The target is an EF-hand domain-containing protein from Photobacterium.

Target sequence: MAIYHDKFIEAKVVQQGKVSSGDIMGAFPLDLKRANEILKFYSVKNTGSIEYSDIEHLYKQTDSFRPLYHNCDPDEVIKAIGLLFK

Starting minibinder: MSLSALRRHLRRLIRIVFSLLREAAEILRSGEADPEERRDARDFIRKADRHFGRNIRELEREIRRAERRERRA

The two are predicted to dock like this:
Amino acid sequence: MAIYHDKFIEAKVVQQGKVSSGDIMGAFPLDLKRANEILKFYSVKNTGSIEYSDIEHLYKQTDSFRPLYHNCDPDEVIKAIGLLFK
Amino acid sequence: MSLSALRRHLRRLIRIVFSLLREAAEILRSGEADPEERRDARDFIRKADRHFGRNIRELEREIRRAERRERRA
Repeated sequence: MAIYHDKFIEAKVVQQGKVSSGDIMGAFPLDLKRANEILKFYSVKNTGSIEYSDIEHLYKQTDSFRPLYHNCDPDEVIKAIGLLFK
Repeated sequence: MSLSALRRHLRRLIRIVFSLLREAAEILRSGEADPEERRDARDFIRKADRHFGRNIRELEREIRRAERRERRA
């Protein structure tokens, strides 16, 4: 399992309270199927921390959220990944 | 943002990128990662190789321009 995908997911969740497959595809060279799998894998790894919303079609932070990777600044992670973007 | 703050910010971002690239490289070395994980890691490293160097060089040029402006002030 790719820890670097998880770090981005957590950064988005902490910063915005939510994360979508579109966020994943915007950050990484992944197709939709793979982005959905990565989100599902994270939700299982960190059980109860995020929950899928059928209304918004994305994962939302729950009151039980606990990040797996405590030492990452969410804003800096997102900006760093942006350096890989044109 | 001050010039020194800009340089510190850039160094932090570079460290984060290299940390993520190290993780992707570990996947390629592990021998236990499945083919999809390997493909994802290769594609991420390729994206970084294509874009990261260019973007860092551009940002360094902006910092040098700002340094010249400060010396004139």

Nothing here is measured in a lab: the structures are predicted, and each outcome reflects how a model rates the interface.

## Mutant 1

Q: Binder Phe44 rests against target Tyr4, Phe28 and Leu84, while binder Arg71 has no lasting contact with the target. What does p.Phe44Leu/p.Arg71Glu do?

A: Predicted affinity is far lower, and the model cannot place the binder reliably. Leucine may underfill the hydrophobic patch, though the charge reversal could contribute. The starting design remains the incumbent.

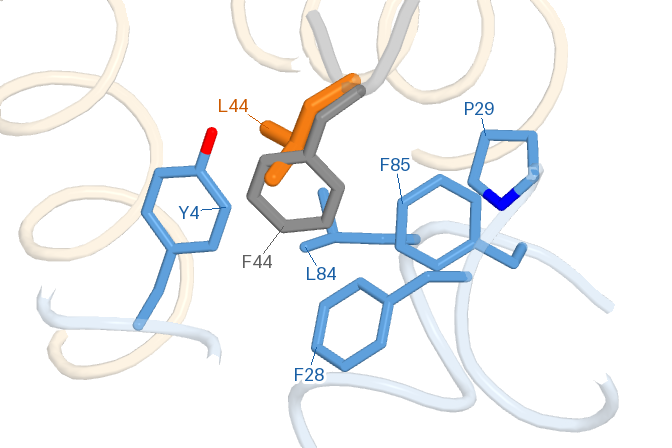
Binder p.Phe44Leu (old side chain gray, new orange) is shown with target Tyr4, Phe28 and Leu84 (blue). Here and below, any dashes link polar atoms that lie close in one sampled model; the text counts only contacts that most of the models share.

## Mutant 2

Q: Binder Asp40 forms a salt bridge with target Arg34. Binder Lys47 hydrogen-bonds to the target's Ala27 backbone and touches its Pro29, Leu84 and Phe85. How does p.Asp40Glu/p.Lys47Trp fare?

A: It scores below the incumbent. No dependable complex emerges, so misfit of the longer acid or the bulky tryptophan is only a guess.

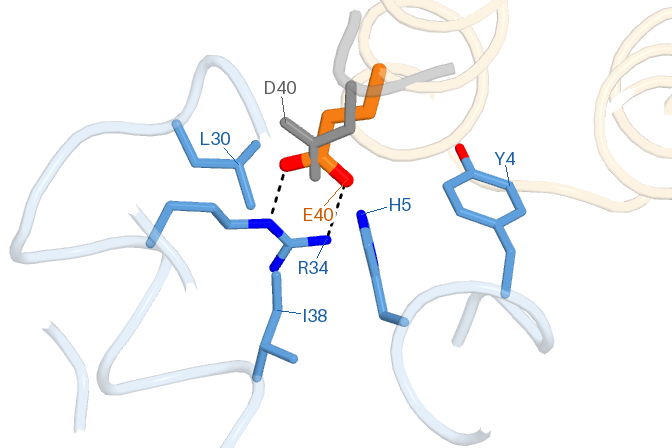
Binder p.Asp40Glu appears beside target His5, Leu30 and Arg34.

## Mutant 3

Q: Binder Leu13 lies along target Glu76, Lys79, Ala80 and Leu83, binder Glu23 pairs with target Lys7, and the binder's Ala41 backbone hydrogen-bonds to target Tyr4. What follows from p.Leu13Met/p.Glu23Lys/p.Ala41Asn/p.Lys47Pro, which also replaces the lysine beside target Pro29?

A: Predicted binding is greatly reduced, with no trustworthy placement. Proline probably disturbs the binder's second helix, and the new lysine may repel target Lys7.

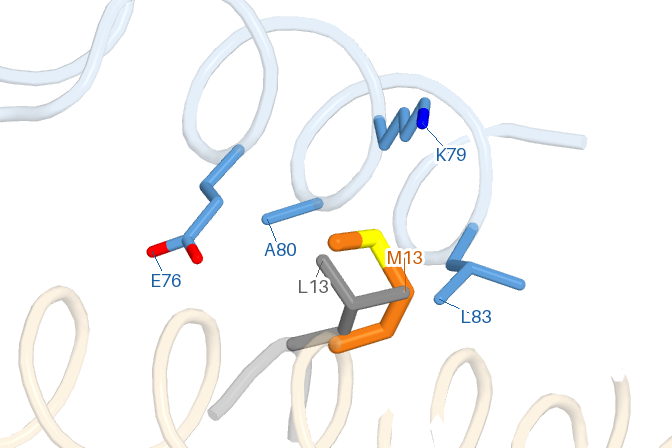
Binder p.Leu13Met is drawn with target Glu76, Lys79, Ala80 and Leu83.

## Mutant 4

Q: Binder Leu20 touches target Tyr4 and Ile81, binder Glu37 holds the target's Met1 backbone, and binder Arg54 grazes target Lys86. What if they change along with binder Phe44, in p.Leu20Phe/p.Glu37Leu/p.Phe44Tyr/p.Arg54Gln?

A: The mutant scores far below the incumbent, and its position is uncertain. Burying tyrosine's hydroxyl or losing glutamate's hydrogen bond could be costly, but neither effect is isolated.

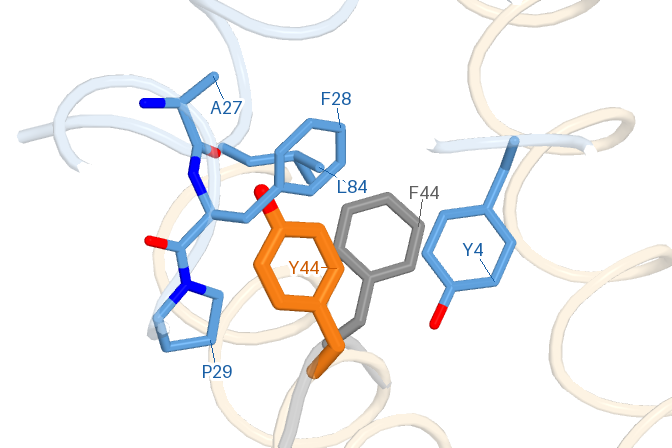
Binder p.Phe44Tyr is overlaid on the earlier pose near target Tyr4, Phe28 and Leu84.

## Mutant 5

Q: Binder His51, like Phe44, leans on target Leu84. What comes of p.Phe44Leu/p.His51Asn?

A: Predicted affinity is lower. Binder Asn51 hydrogen-bonds to the target's Leu84 backbone, but binder Leu44 touches target Tyr4 and Phe85 without reaching Phe28 or Leu84. Binder Leu20 also loses target Ile81, suggesting that looser packing outweighs the new bond.

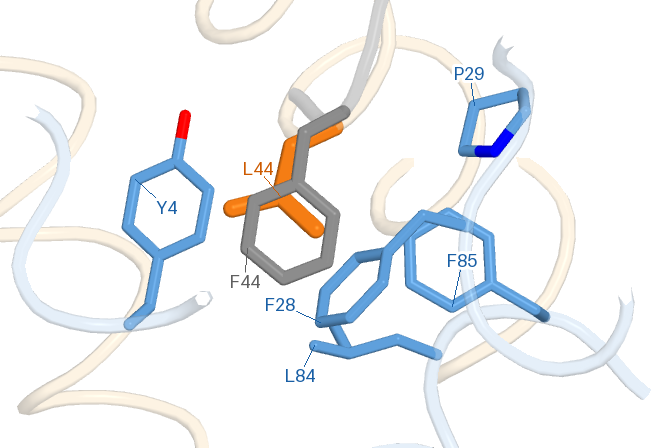
Binder p.Phe44Leu is seen among target Tyr4, Phe28, Leu84 and Phe85.

## Mutant 6

Q: Leu10, in the binder's first helix, has no consistent partner on the target. Does p.Leu10Tyr matter?

A: Predicted binding is essentially unchanged, although a few contacts elsewhere drop away. The tyrosine finds no partner either, probably because it lies outside the interface. The starting design stays.

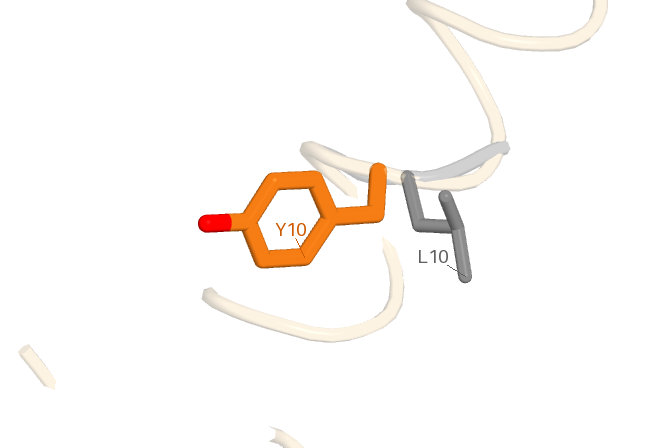
Binder p.Leu10Tyr has no target residue near enough to draw.

## Mutant 7

Q: Binder Arg12 and Asp40 form salt bridges with target Glu76 and Arg34, respectively. Binder Asp43, next to Phe44, touches target Pro29. What happens with p.Arg12Glu/p.Asp40Glu/p.Asp43Phe/p.Phe44Trp?

A: Predicted affinity is much lower, and no convincing arrangement appears. Binder Glu12 may repel target Glu76, while tryptophan may overfill the space that phenylalanine occupies.

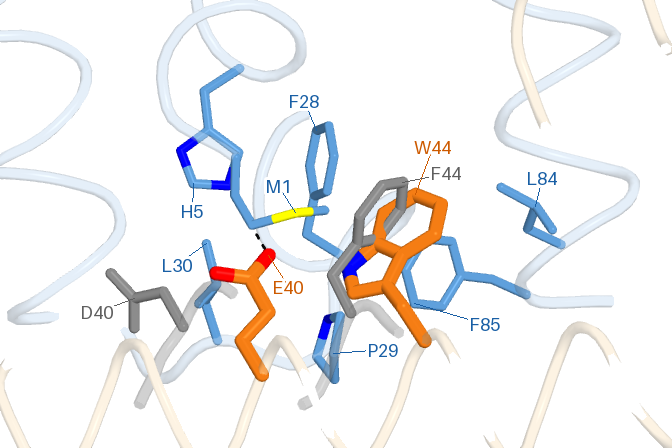
Binder p.Phe44Trp and p.Asp40Glu are shown with target His5, Phe28, Leu30 and Leu84.

## Mutant 8

Q: Binder Leu20 sits against target Tyr4 and Ile81, and binder Lys47 reaches target Ala27, Pro29, Leu84 and Phe85. Where does p.Leu20Phe/p.Lys47Ala land?

A: It scores above the incumbent and takes its place. Binder Phe20 keeps leucine's partners and adds target Lys7 and Phe28, while binder Ala47 retains only target Phe85. The ring plausibly fills this partly aromatic pocket better, though either replacement could be responsible. Mutant 4 also carries Phe20, so its loss likely involves the accompanying replacements.

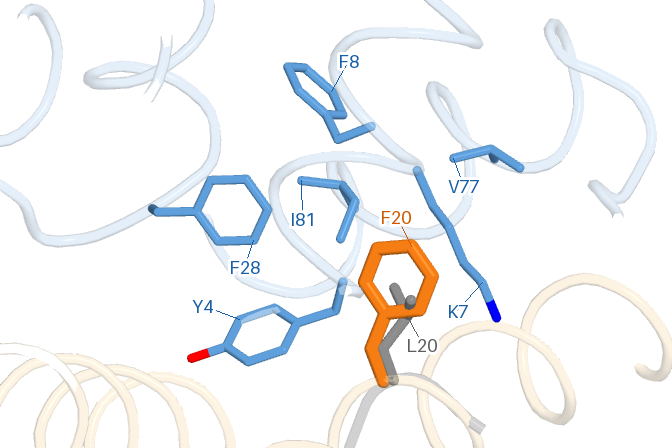
Binder p.Leu20Phe appears among target Tyr4, Lys7, Phe28 and Ile81.

## Mutant 9

Q: In the new incumbent, binder Val17 faces target Ala80 and Leu84. What does p.Val17Ala do?

A: Predicted affinity is far higher, making this the incumbent. Alanine keeps both partners, binder Phe20 gains target Leu84, and binder Ala47 gains target Pro29, while binder Leu13 loses target Ala80 and Leu83. Alanine is smaller and favors helices more than branched valine, so it may let the binder settle closer to the target's last helix.

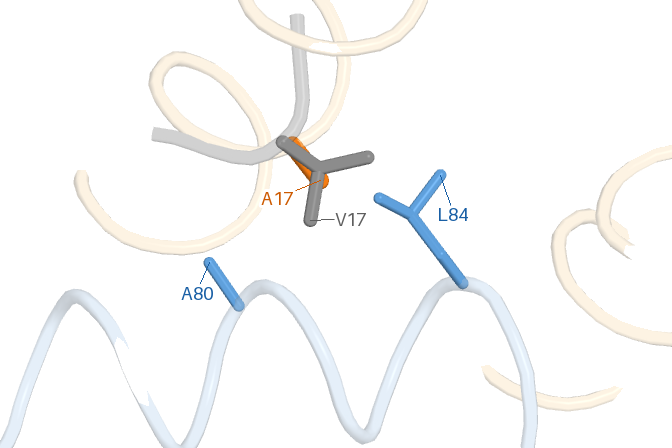
Binder p.Val17Ala is drawn with target Ala80 and Leu84.

## Mutant 10

Q: Binder Glu36 forms a salt bridge with target Arg34 but also lies near the like-charged target Glu37. How does p.Glu36Ala fare?

A: It scores about level with the incumbent, which stays. Alanine still touches target Arg34, and removing an attraction together with a repulsion may cancel out.

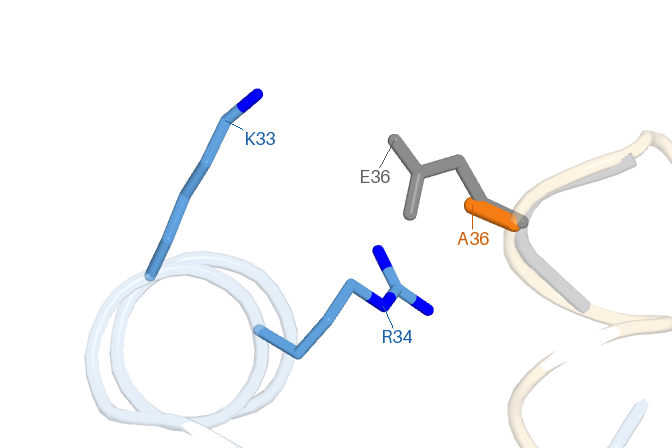
Binder p.Glu36Ala sits beside target Lys33 and Arg34.

## Mutant 11

Q: Binder Glu23 hydrogen-bonds to the target's Ile3 backbone, and binder Phe44 contacts target Tyr4, Phe28, Leu84 and Phe85. What comes of p.Glu23Leu/p.Phe44Val?

A: Predicted binding is sharply reduced, leaving no reliable complex. Leucine's side chain cannot make that hydrogen bond, and valine is probably too short to span the patch.

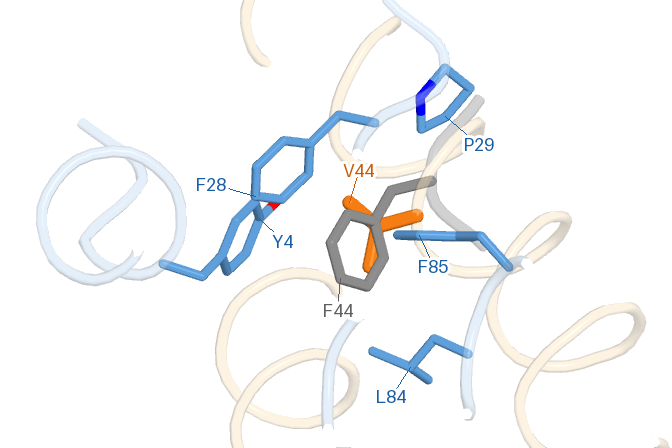
Binder p.Phe44Val is overlaid on the earlier pose with target Tyr4, Phe28, Leu84 and Phe85.

## Mutant 12

Q: Binder His9 just brushes target Asp75, Glu76 and Lys79, while binder Ala24 lies against target Tyr4. What happens with p.His9Arg/p.Ala24Trp?

A: The pair scores far below the incumbent, and the model is unsure where the binder goes. Tryptophan may crowd target Tyr4, although arginine's part is unknown.

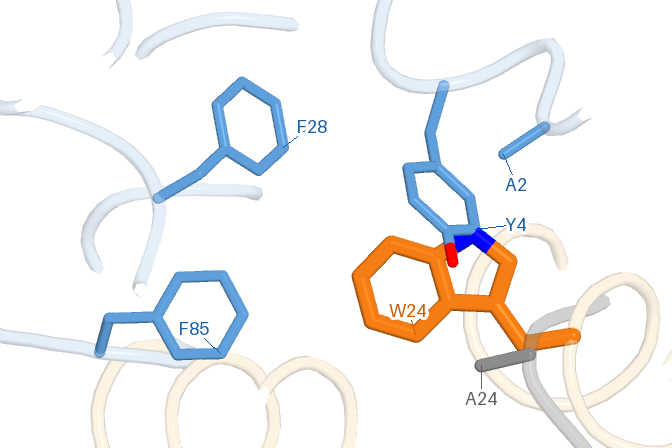
Binder p.Ala24Trp is overlaid on the earlier pose near target Ala2, Tyr4, Phe28 and Phe85.

## Mutant 13

Q: Binder His9 and Leu13 lie by target Glu76 and Lys79, binder Phe44 covers the patch around target Tyr4, and binder Phe52 touches target Leu83 and Leu84. What follows from p.His9Phe/p.Leu13Ala/p.Phe44Met/p.Phe52Leu?

A: Predicted binding is improved, and all four replacements enter the incumbent. Binder Phe9 lies against target Asp75, Glu76 and Lys79, and binder Met44 retains target Tyr4, Leu84 and Phe85. Binder Ala13 and Leu52 keep target Lys79 and Leu83, respectively. Flexible methionine may fit where branched side chains do not, and the smaller residues may ease the helices together, but no replacement can be credited alone.

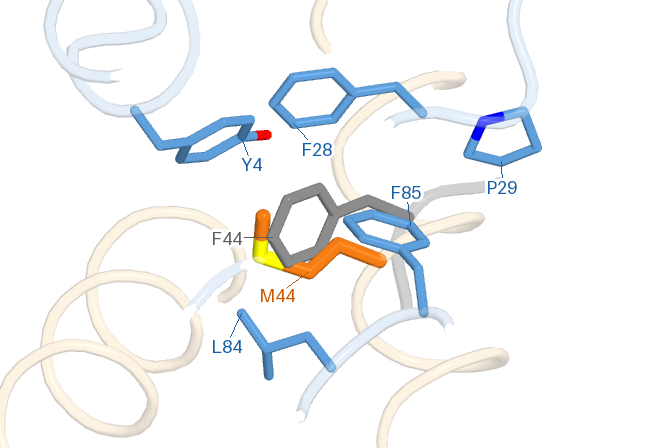
Binder p.Phe44Met is shown among target Tyr4, Phe28, Leu84 and Phe85.

## Mutant 14

Q: Binder Glu37 and His51 hydrogen-bond to the target backbone at Met1 and Phe85, respectively. What does p.Glu37Asp/p.His51Asn do?

A: Predicted affinity is similar, so the incumbent stands. Binder Asp37 trades its hydrogen bond for a salt bridge with target Arg34. Binder Asn51 bonds to the target's Leu84 backbone as binder Ala48 loses its own bond there. These exchanges seem to balance.

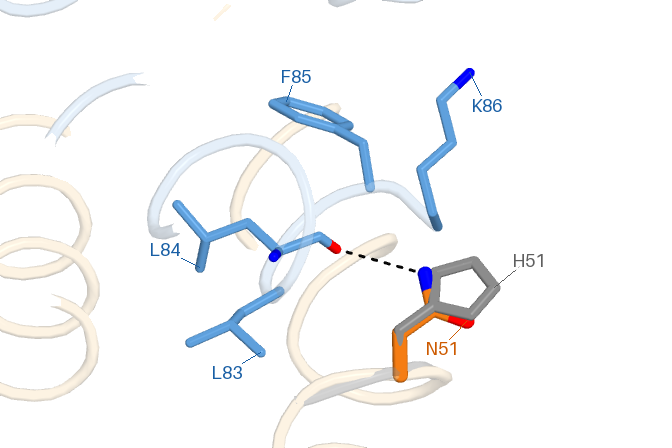
Binder p.His51Asn appears beside target Leu84, Phe85 and Lys86.

## Mutant 15

Q: What about p.Glu37Asp alone, shortening the binder acid that holds target Met1?

A: Predicted binding is effectively unchanged, and the replacement is not kept. Here aspartate both bonds to the target's Met1 backbone and pairs with its Arg34. The extra salt bridge may add little because water competes for these charges.

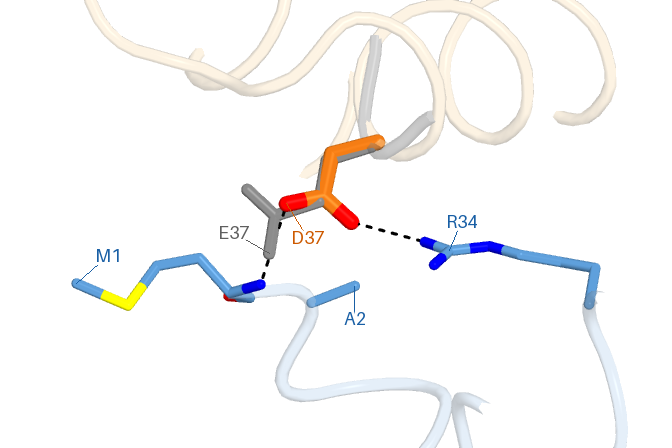
Binder p.Glu37Asp is drawn with target Met1, Ala2 and Arg34.

## Mutant 16

Q: Binder Arg12 pairs with target Glu76, and binder Ala17 meets target Ala80 and Leu84. Binder Glu36 and Glu37 touch target Arg34 and Met1, respectively. How does p.Arg12Asn/p.Ala17Arg/p.Glu36Asn/p.Glu37Asp fare?

A: It scores far below the incumbent, without a credible docked structure. Since binder positions 36 and 37 tolerate earlier changes, the likelier causes are arginine crowding the tight site at 17 and the lost salt bridge at 12.

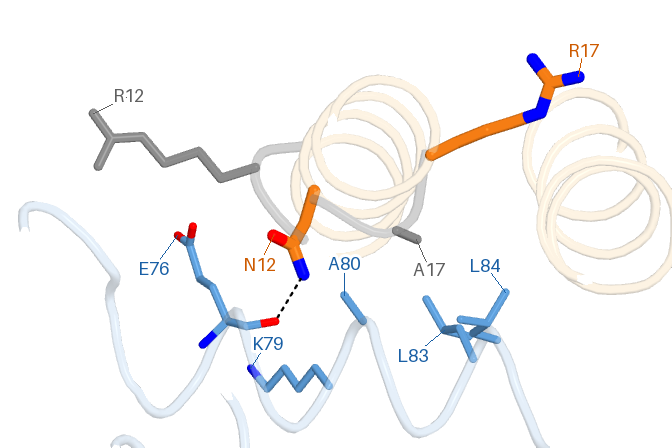
Binder p.Arg12Asn and p.Ala17Arg are shown with target Glu76, Ala80 and Leu84.

## Mutant 17

Q: Binder Glu36 rests on target Arg34, and binder His51 on target Leu84, Phe85 and Lys86. Where does p.Glu36Ala/p.His51Asn land?

A: Predicted affinity holds about steady, and the incumbent remains. Alanine preserves the contact with target Arg34. Asparagine again bonds to the target's Leu84 backbone while binder Ala48 lets go, apparently an even trade.

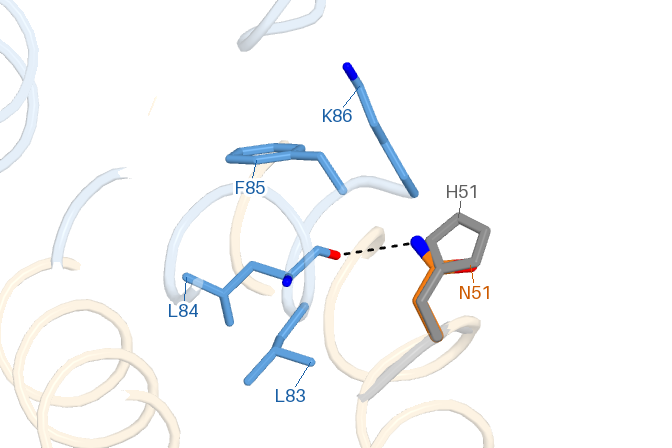
Binder p.His51Asn is seen near target Leu83, Leu84, Phe85 and Lys86.

## Mutant 18

Q: Binder Ala13 touches target Lys79, and binder Leu52 touches target Leu83. What comes of p.Ala13Tyr/p.Leu52Trp?

A: Predicted affinity is far lower, and the binder's placement is unresolved. One or both large rings may hold it away from the target helix.

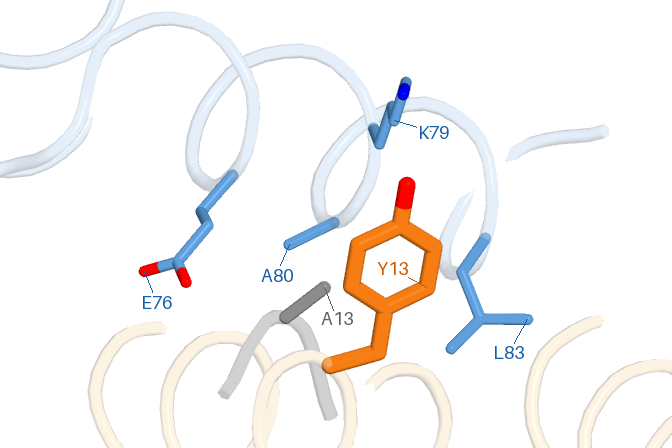
Binder p.Ala13Tyr appears with target Glu76, Lys79, Ala80 and Leu83.

## What the predictions favor

The best design is mutant 13, with predicted affinity far higher than at the start. It carries p.His9Phe/p.Leu13Ala/p.Val17Ala/p.Leu20Phe/p.Phe44Met/p.Lys47Ala/p.Phe52Leu.

Final sequence: MSLSALRRFLRRAIRIAFSFLREAAEILRSGEADPEERRDARDMIRAADRHLGRNIRELEREIRRAERRERRA

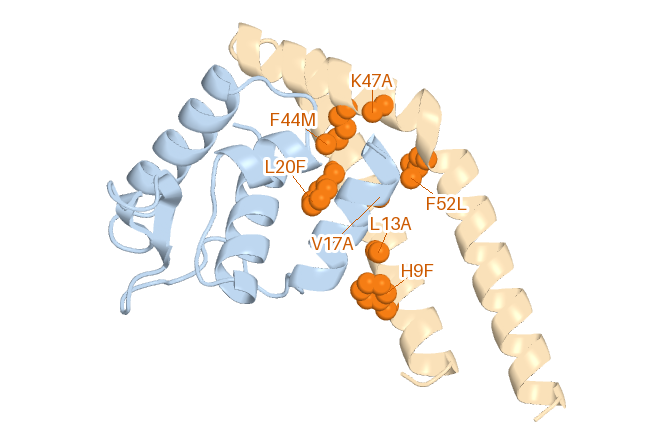
The final complex shows the target in pale blue and the binder in pale orange, with side chains that differ from the start as orange spheres.

The predictions favor a closely fitted hydrophobic center. The clearest preference is alanine at binder position 17, facing target Ala80 and Leu84. Larger nonpolar side chains, binder Phe20 and Met44, cover target Tyr4 and Leu84, while binder Phe9, Ala13, Ala47 and Leu52 line the target's last helix. Support for those six comes only from combined replacements.

Around this center, the favored design keeps polar contacts: binder Arg12 with target Glu76, binder Asp40 with target Arg34, and binder Glu23 and Asn55 with the target backbone. Their individual worth is untested. Binder positions 10, 36, 37 and 51 appear more forgiving.

The predictions argue against very bulky residues at binder positions 13, 17, 24 and 52, charge reversal at 12 or 23, proline or tryptophan at 47, and leucine, valine, tyrosine or tryptophan at 44, though each warning is inferred from mutants with several replacements.